# Reading mutations in a minibinder against an anti-sigma factor antagonist

The target is an anti-sigma factor antagonist from Polymorphospora rubra, and the binder is an 87-residue miniprotein.

Target sequence: MTFSTFNDLASLDALTLTWVTVGDGRVVLSVTGEVDIATSGELDRTLANVLHRPSVHRIEVDLAGLRFLDASGILALLRGSDRARRRGCQLLLTNVTPGVRRVLQITGASSVLGLGDGR

Starting binder sequence: SEAEERVEELVEKLVELAKDEDPDEEEVDELAKELAELLEENPDLVYVFVRIVVEIIAEDPENADAIKEIFNYLKEHNPDVLSLPPN

Folding the sequences together gives this model.
């Protein structure tokens, strides 16, 4: 468990990232809040850090708390997916809210990120 | 549409330039500025831009680094162009 929000008003309410290892090479990364130009670097960095850990072969990015996602956030997820693929690690999105799902589907990102419906 | 085709053309040219060992930086700046202006004037085109980005990365995952450079250029010009409007 990490303390990802401390005392910056925008940072405190904007994006919270927490992750746990499950013990068989799986990580669950919980994303809460808004991923935009101001916060996407933290998402990109966190995904890279998790993938650098030994023996990780599956990352489940839990989007249940994600309230907003712009183009920079989609790029961070795509870069994370590419990094995972290069290391033989599966990156999967879970608990995608309807609004975020629509954005991912409109942009085509849902088919690349393992959330597509059979494409 | 003509605008969607221009976005695609600009992104493809920028990807080629980002992979070049000795890119014409004036051409990069001009193309990136035109792309940013198109997205600023037509906010819904950001969805087309991201769709093209997704397709380019899916076709060859090594393009992901080139795409990051395009995003860096766009952020330097006008960071607001990367916002996805509510649909």
């Amino acid at each position: 468990m990490t303390f990802s929000t401390f005392n910056d008003l925008a940072s405190l309410d904007a994006l919270t990232l927490t992750w746990v290892t499950v013990g068989d090479g799986r990580v669950v990364l919980s994303v809460t809040g808004e991923v935009d130009i101001a916060t996407s670097g933290e998402l990109d960095r966190t995904l890279a850090n998790v993938l650098h850990r030994p023996s990780v072969h599956r990352i489940e990015v839990d989007l249940a708390g994600l309230r907003f996602l712009d183009a920079s956030g989609i790029l961070a997820l795509l870069r994370g997916s590419d990094r995972a693929r290069r290391r033989g690690c599966q990156l999967l999105l879970t608990n995608v809210t309807p609004g975020v799902r629509r954005v991912l589907q409109i942009t085509g990102a849902s088919s690349v990120l393992g959330l597509g419906d059979g494409r | 549409s003509e605008a969607e085709e221009r976005v695609e053309e600009l992104v493809e040219k920028l990807v080629e330039l980002a992979k070049d060992e000795d890119p014409d930086e004036e051409e990069v700046d001009e193309l990136a500025k035109e792309l940013a202006e198109l997205l600023e004037e037509n906010p819904d085109l950001v969805y087309v831009f991201v769709r093209i980005v997704v397709e380019i990365i899916a076709e060859d995952p090594e393009n992901a680094d080139a795409i990051k450079e395009i995003f860096n250029y766009l952020k330097e010009h006008n960071p607001d162009v990367l916002s996805l409007p509510p649909n």

The site spans two helical stretches of the target and the loops beside them. It offers nonpolar residues such as Ile37, Ala71, Ile74, Leu75, Leu78, Val103 and Ile106, along with the charged Asp70, Arg79, Asp82, Arg85 and Arg86. The binder meets it with helix 3, helix 4 and its C-terminal loop.

All structures and outcomes here are computed, by comparing predicted interfaces, and none is measured. Each design is a mutation of the working design, meaning the best one so far.

## Design 1

Problem: What is the effect of arginine in place of Glu62, in the binder's helix 4?

Solution: The mutation is predicted to be tolerated, with little change. Glu62 only grazes target Arg86, and the arginine keeps no steady contact, so the charge reversal probably has little to disrupt. Binder Tyr47 picks up target Val103 without a clear benefit, and the working design stays.

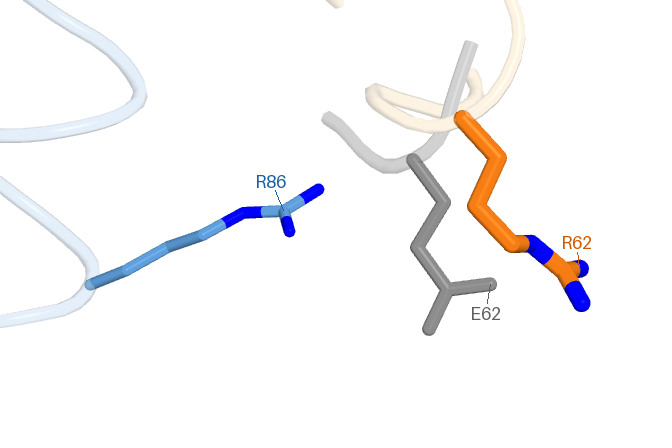
Arginine in place of Glu62 near target Arg86, with the old side chain gray, the new one orange and target residues blue. Dashes in these pictures mark polar contacts in a single prediction; the text follows the consensus of the predictions, so the two can differ.

## Design 2

Problem: How does the binder fare with tryptophan in place of Leu82, in its C-terminal loop?

Solution: This is predicted to be severely damaging and is discarded. Leu82 rests against target Ala71, and their backbones share a hydrogen bond. The variant has no reliable binding pose, but the bulky indole may keep the two backbones apart.

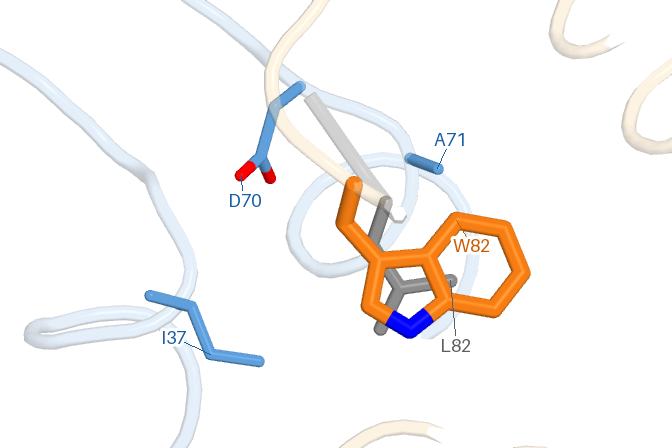
Tryptophan in place of Leu82, overlaid on the earlier pose, with target Ile37, Asp70 and Ala71.

## Design 3

Problem: What follows from leucine in place of Arg51, in the binder's helix 3?

Solution: The change is predicted to be damaging, so arginine stays. Arg51 lies against target Thr107, whereas the leucine variant cannot be placed with confidence. Leucine may lack the reach or the polar tip that suits this spot.

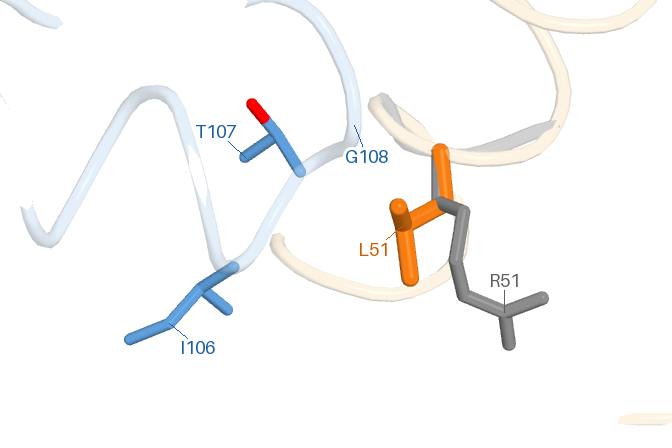
Leucine in place of Arg51, overlaid on the earlier pose, with target Ile106, Thr107 and Gly108.

## Design 4

Problem: What about tyrosine in place of the binder's Arg51?

Solution: Tyrosine is predicted to be highly damaging and is not kept. The pose is uncertain, leaving no dependable replacement for arginine's contact with target Thr107. Tyrosine has length and a polar tip, so the missing feature may be flexibility or positive charge.

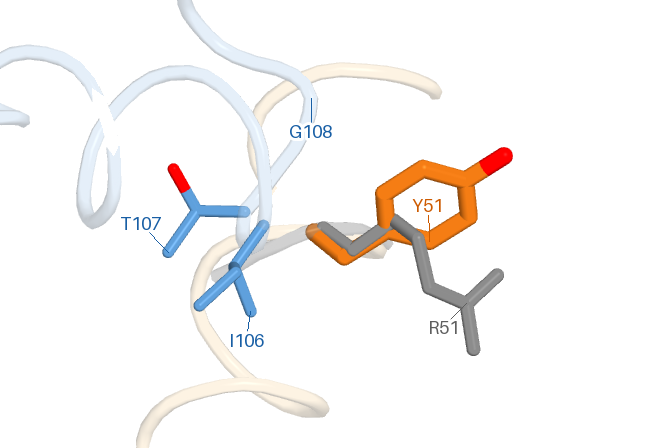
Tyrosine in place of Arg51, with target Ile106, Thr107 and Gly108.

## Design 5

Problem: How does methionine in place of Phe71, in the binder's helix 4, affect the interface?

Solution: It is predicted to be damaging, and phenylalanine remains. The ring covers target Ala71, Ser72 and Leu75, while the methionine variant finds no convincing pose. A slim, flexible chain probably covers this patch less well than a broad ring.

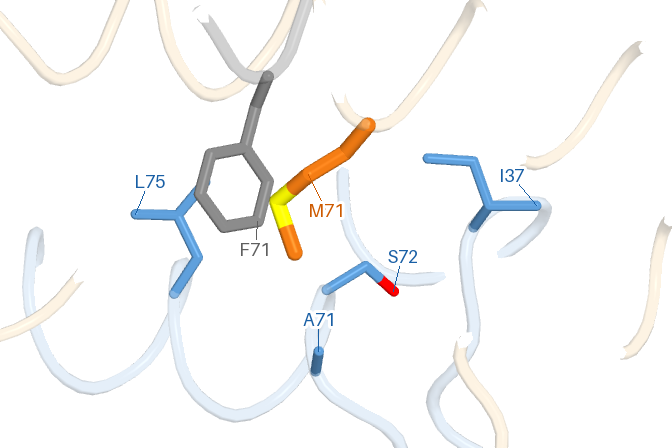
Methionine in place of Phe71, with target Ile37, Ala71, Ser72 and Leu75.

## Design 6

Problem: What happens with phenylalanine in place of Tyr47, in the binder's helix 3?

Solution: The mutation is predicted to be damaging and is dropped. Tyr47 leans on target Ile106, and without its hydroxyl the binder's position becomes uncertain. The contacts show no hydrogen bond that would explain this.

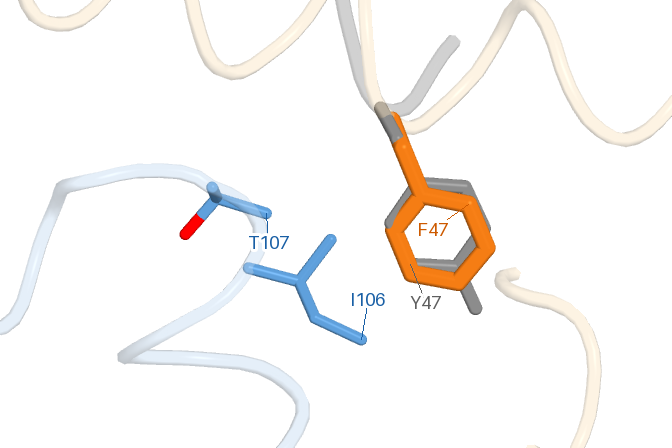
Phenylalanine in place of Tyr47, with target Ile106 and Thr107.

## Design 7

Problem: What does tyrosine in place of the binder's Leu82 do?

Solution: Like tryptophan, it is predicted to be severely damaging, and leucine stays. No trustworthy pose emerges. The two results suggest that an aromatic ring fits poorly where the loop hydrogen-bonds to the backbone of target Ala71.

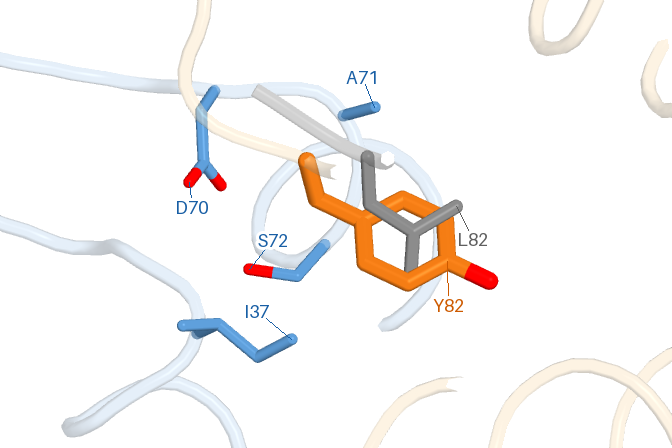
Tyrosine in place of Leu82, with target Ile37, Asp70, Ala71 and Ser72.

## Design 8

Problem: What is the effect of glutamate in place of Pro61, in the binder's helix 4?

Solution: Glutamate is predicted to be damaging and is not adopted. Pro61 touches target Arg85. An acid could in principle pair with that arginine, but the variant gives no reliable pose. Proline's rigid backbone may help to set the start of the helix.

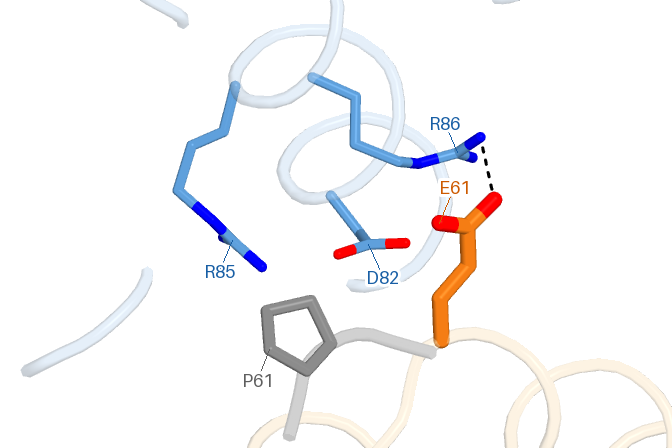
Glutamate in place of Pro61, with target Asp82, Arg85 and Arg86.

## Design 9

Problem: How does the binder respond to asparagine in place of Val54, in its helix 3?

Solution: The response is large: the mutation is predicted to be very damaging, so valine is retained. Val54 nestles among target Leu78, Gly108, Ala109 and Val112, whereas the variant has no clear placement. Burying an amide in these largely nonpolar surroundings would likely cost it its hydrogen bonds to water.

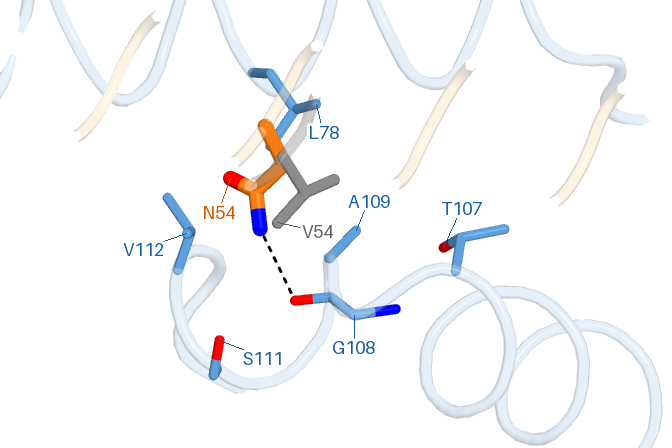
Asparagine in place of Val54, with target residues including Leu78, Gly108, Ala109 and Val112.

## Design 10

Problem: What comes of methionine in place of the binder's Leu82?

Solution: Methionine is predicted to be damaging, though less so than the aromatics, and is set aside. The pose is again unresolved. Since methionine is nonpolar and close to leucine in size, the fit against target Ala71 seems to depend on leucine's branched shape too.

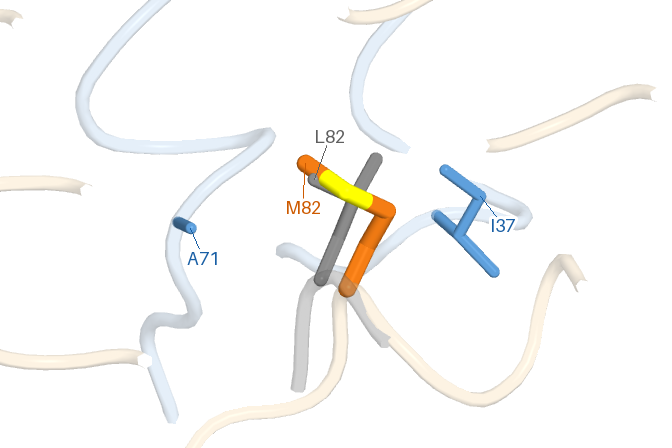
Methionine in place of Leu82, with target Ile37 and Ala71.

## Design 11

Problem: What happens with phenylalanine in place of Leu84, in the binder's C-terminal loop?

Solution: This mutation is predicted to be strongly advantageous. Leucine touches target Asp70 and Ala71, and phenylalanine keeps both while reaching Ile74 and Val103. The ring appears to fill a nonpolar space between the target's helical stretches. Binder Pro61 also gains contact with target Asp82. The variant becomes the working design.

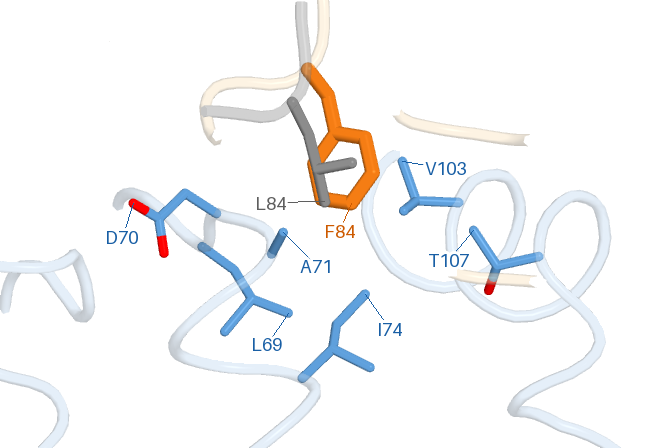
Phenylalanine in place of Leu84, with target Leu69, Asp70, Ala71, Ile74, Val103 and Thr107.

## Design 12

Problem: With Phe84 now present, what is the effect of phenylalanine in place of the binder's Tyr47?

Solution: Once more it is predicted to be damaging, and tyrosine stays. This time the binder holds a pose, and either ring sits against target Val103 and Ile106. The hydroxyl seems to matter, though the contacts do not reveal why.

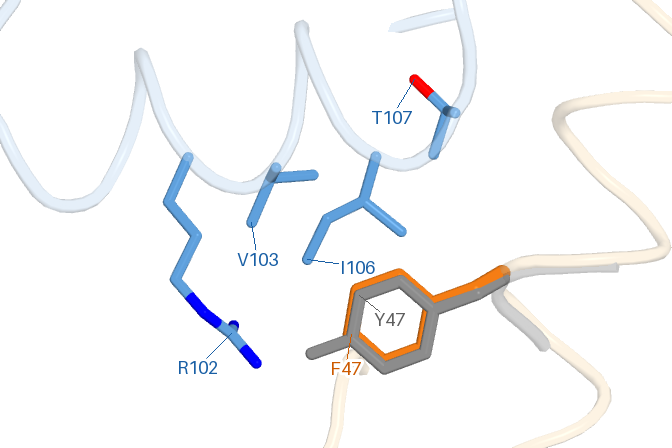
Phenylalanine in place of Tyr47, with target Arg102, Val103, Ile106 and Thr107.

## Design 13

Problem: How does threonine in place of the binder's Phe71 fare?

Solution: Threonine is predicted to be highly damaging and is rejected. The variant lacks a dependable pose, and so small and polar a residue is unlikely to span target Ala71, Ser72 and Leu75. Together with methionine, it points to a need for a broad nonpolar surface.

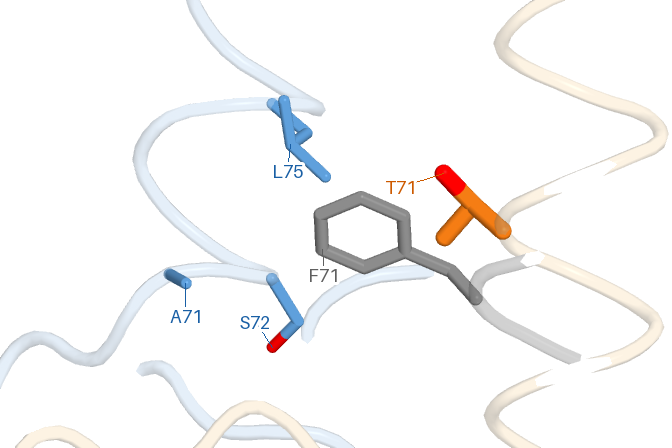
Threonine in place of Phe71, with target Ala71, Ser72 and Leu75.

## Design 14

Problem: What does phenylalanine in place of the binder's Arg51 do?

Solution: It is predicted to be severely damaging, so arginine remains. The contact with target Thr107 gives way to an uncertain pose. Leucine, tyrosine and phenylalanine all remove charge and flexibility, and the heavier losses with rings suggest that rigid bulk adds a further cost.

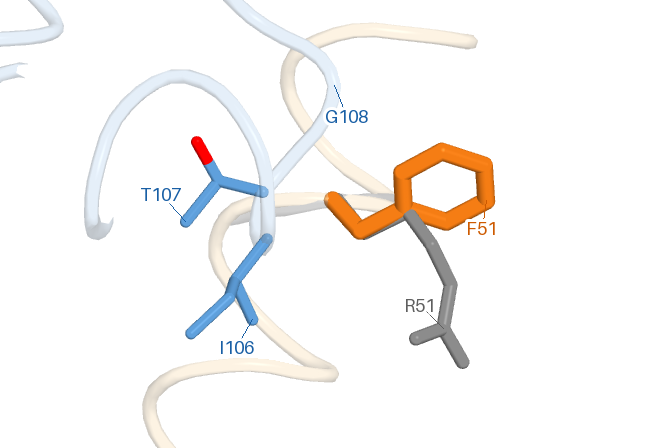
Phenylalanine in place of Arg51, overlaid on the earlier pose, with target Ile106, Thr107 and Gly108.

## Design 15

Problem: What follows from leucine in place of Ala64, in the binder's helix 4?

Solution: Leucine is predicted to be advantageous and is carried forward. In the working design, alanine only brushes target Arg79, whereas leucine settles against Arg79 and Asp82. Charged side chains have hydrocarbon stems that a nonpolar neighbor can cover.

Other contacts shift too and may share in the gain. Binder Glu62 forms a salt bridge with target Arg86, binder Pro79 meets target Ile37, and binder Phe84 reaches target Thr107. Meanwhile, binder Val54 loses target Leu78, and binder Pro61 loses target Asp82.

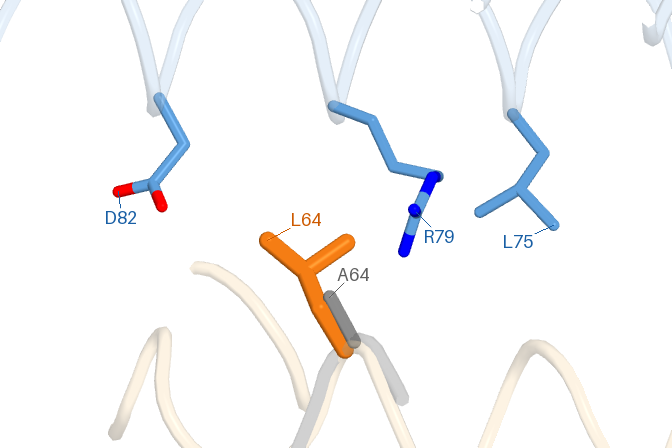
Leucine in place of Ala64, with target Leu75, Arg79 and Asp82.

## Design 16

Problem: What is the effect of glutamate in place of Asp22, in a loop of the binder?

Solution: The swap is predicted to be tolerated, making no real difference. Neither residue holds a contact with the target, and the charge is conserved. The working design keeps Asp22.

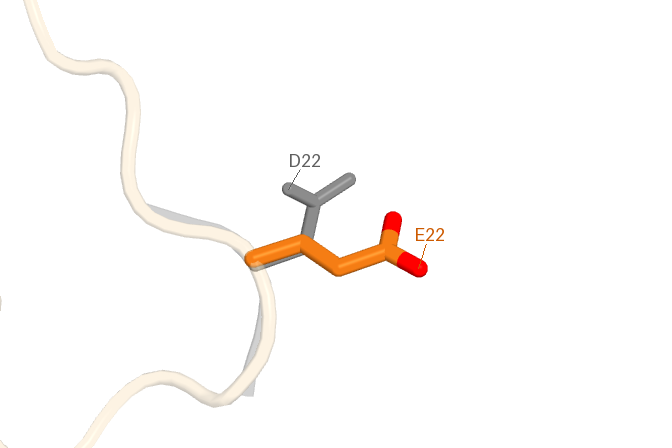
Glutamate in place of Asp22, with no target residue near enough to draw.

## Design 17

Problem: How does the binder fare with isoleucine in place of Val50, in its helix 3?

Solution: The mutation is predicted to be very damaging and is discarded. Valine fits against target Ala71, Ile74 and Thr107, and isoleucine loses Ile74 despite being larger. Its extra carbon may shift the helix out of a snug fit. A new hydrogen bond from binder Arg51 to the backbone of target Ile106 does not compensate.

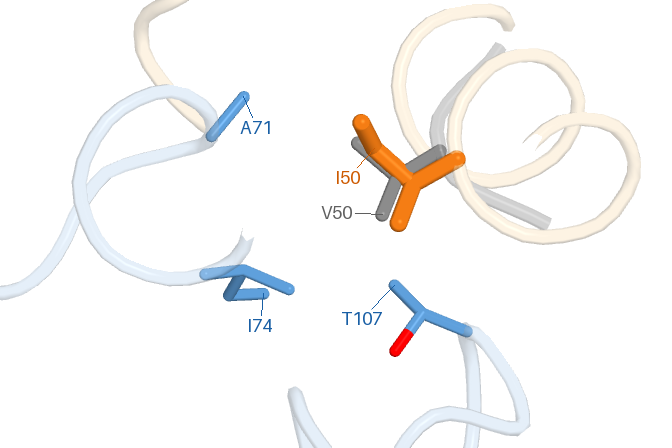
Isoleucine in place of Val50, with target Ala71, Ile74 and Thr107.

## Design 18

Problem: What happens with asparagine in place of Lys75, in the binder's helix 4?

Solution: Asparagine is predicted to be tolerated, with no clear gain or loss. Both side chains touch target Ile37, suggesting that lysine's charge matters little, although binder Pro79 loses its own contact with Ile37. The working design keeps Lys75.

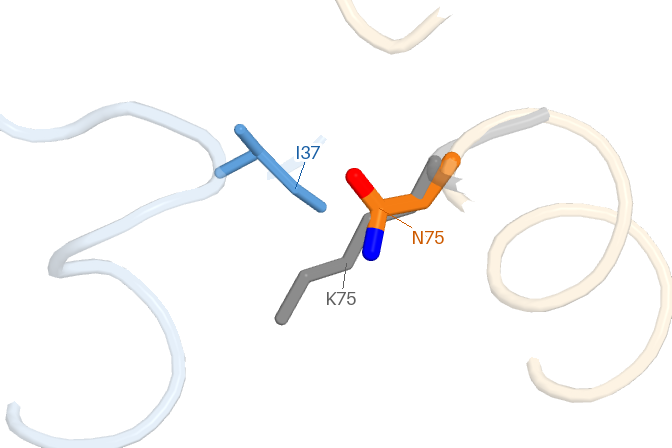
Asparagine in place of Lys75, with target Ile37.

## The final design

The best design overall is design 15, with phenylalanine in place of Leu84 and leucine in place of Ala64. Its interface is modelled with confidence and is predicted to be far better than that of the starting binder.

Final binder sequence: SEAEERVEELVEKLVELAKDEDPDEEEVDELAKELAELLEENPDLVYVFVRIVVEIIAEDPENLDAIKEIFNYLKEHNPDVLSFPPN

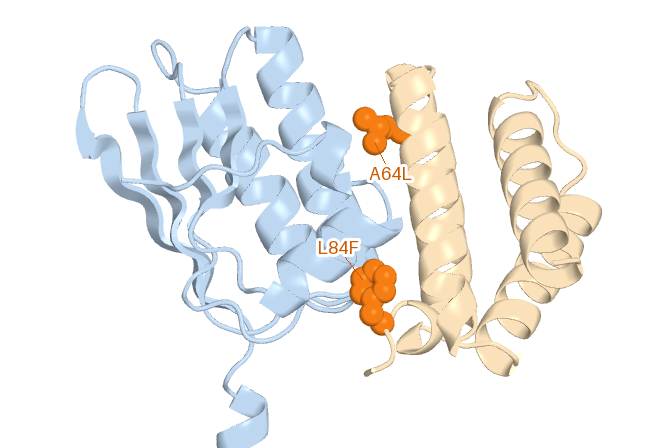
The final complex, with the target pale blue, the binder pale orange and the side chains that differ from the start as orange spheres.

## What this target wants from a binder

The predictions favor closely fitted nonpolar side chains around target Ala71, Ile74, Leu75, Val103 and Thr107. On the binder, that means phenylalanine at 84 to reach between the helical stretches, a broad ring at 71, compact valine at 50, and leucine at 82 beside the backbone hydrogen bond. Valine is also preferred to a polar amide at 54, next to target Ala109.

Around this core, they favor binder Leu64 against target Arg79 and Asp82, Tyr47 with its hydroxyl against target Val103 and Ile106, the long, charged Arg51 against target Thr107, and proline over glutamate at 61. Binder positions 22 and 75 accept the polar replacements tried. Position 62 accepts arginine in the starting binder, but that swap is untested once its salt bridge to target Arg86 has formed.

The changes predicted to cost most are aromatic rings at binder positions 51 and 82, small polar residues at 54 and 71, and even one extra carbon at 50. Added bulk is favored only where the target appears to leave room for it, as at 64 and 84.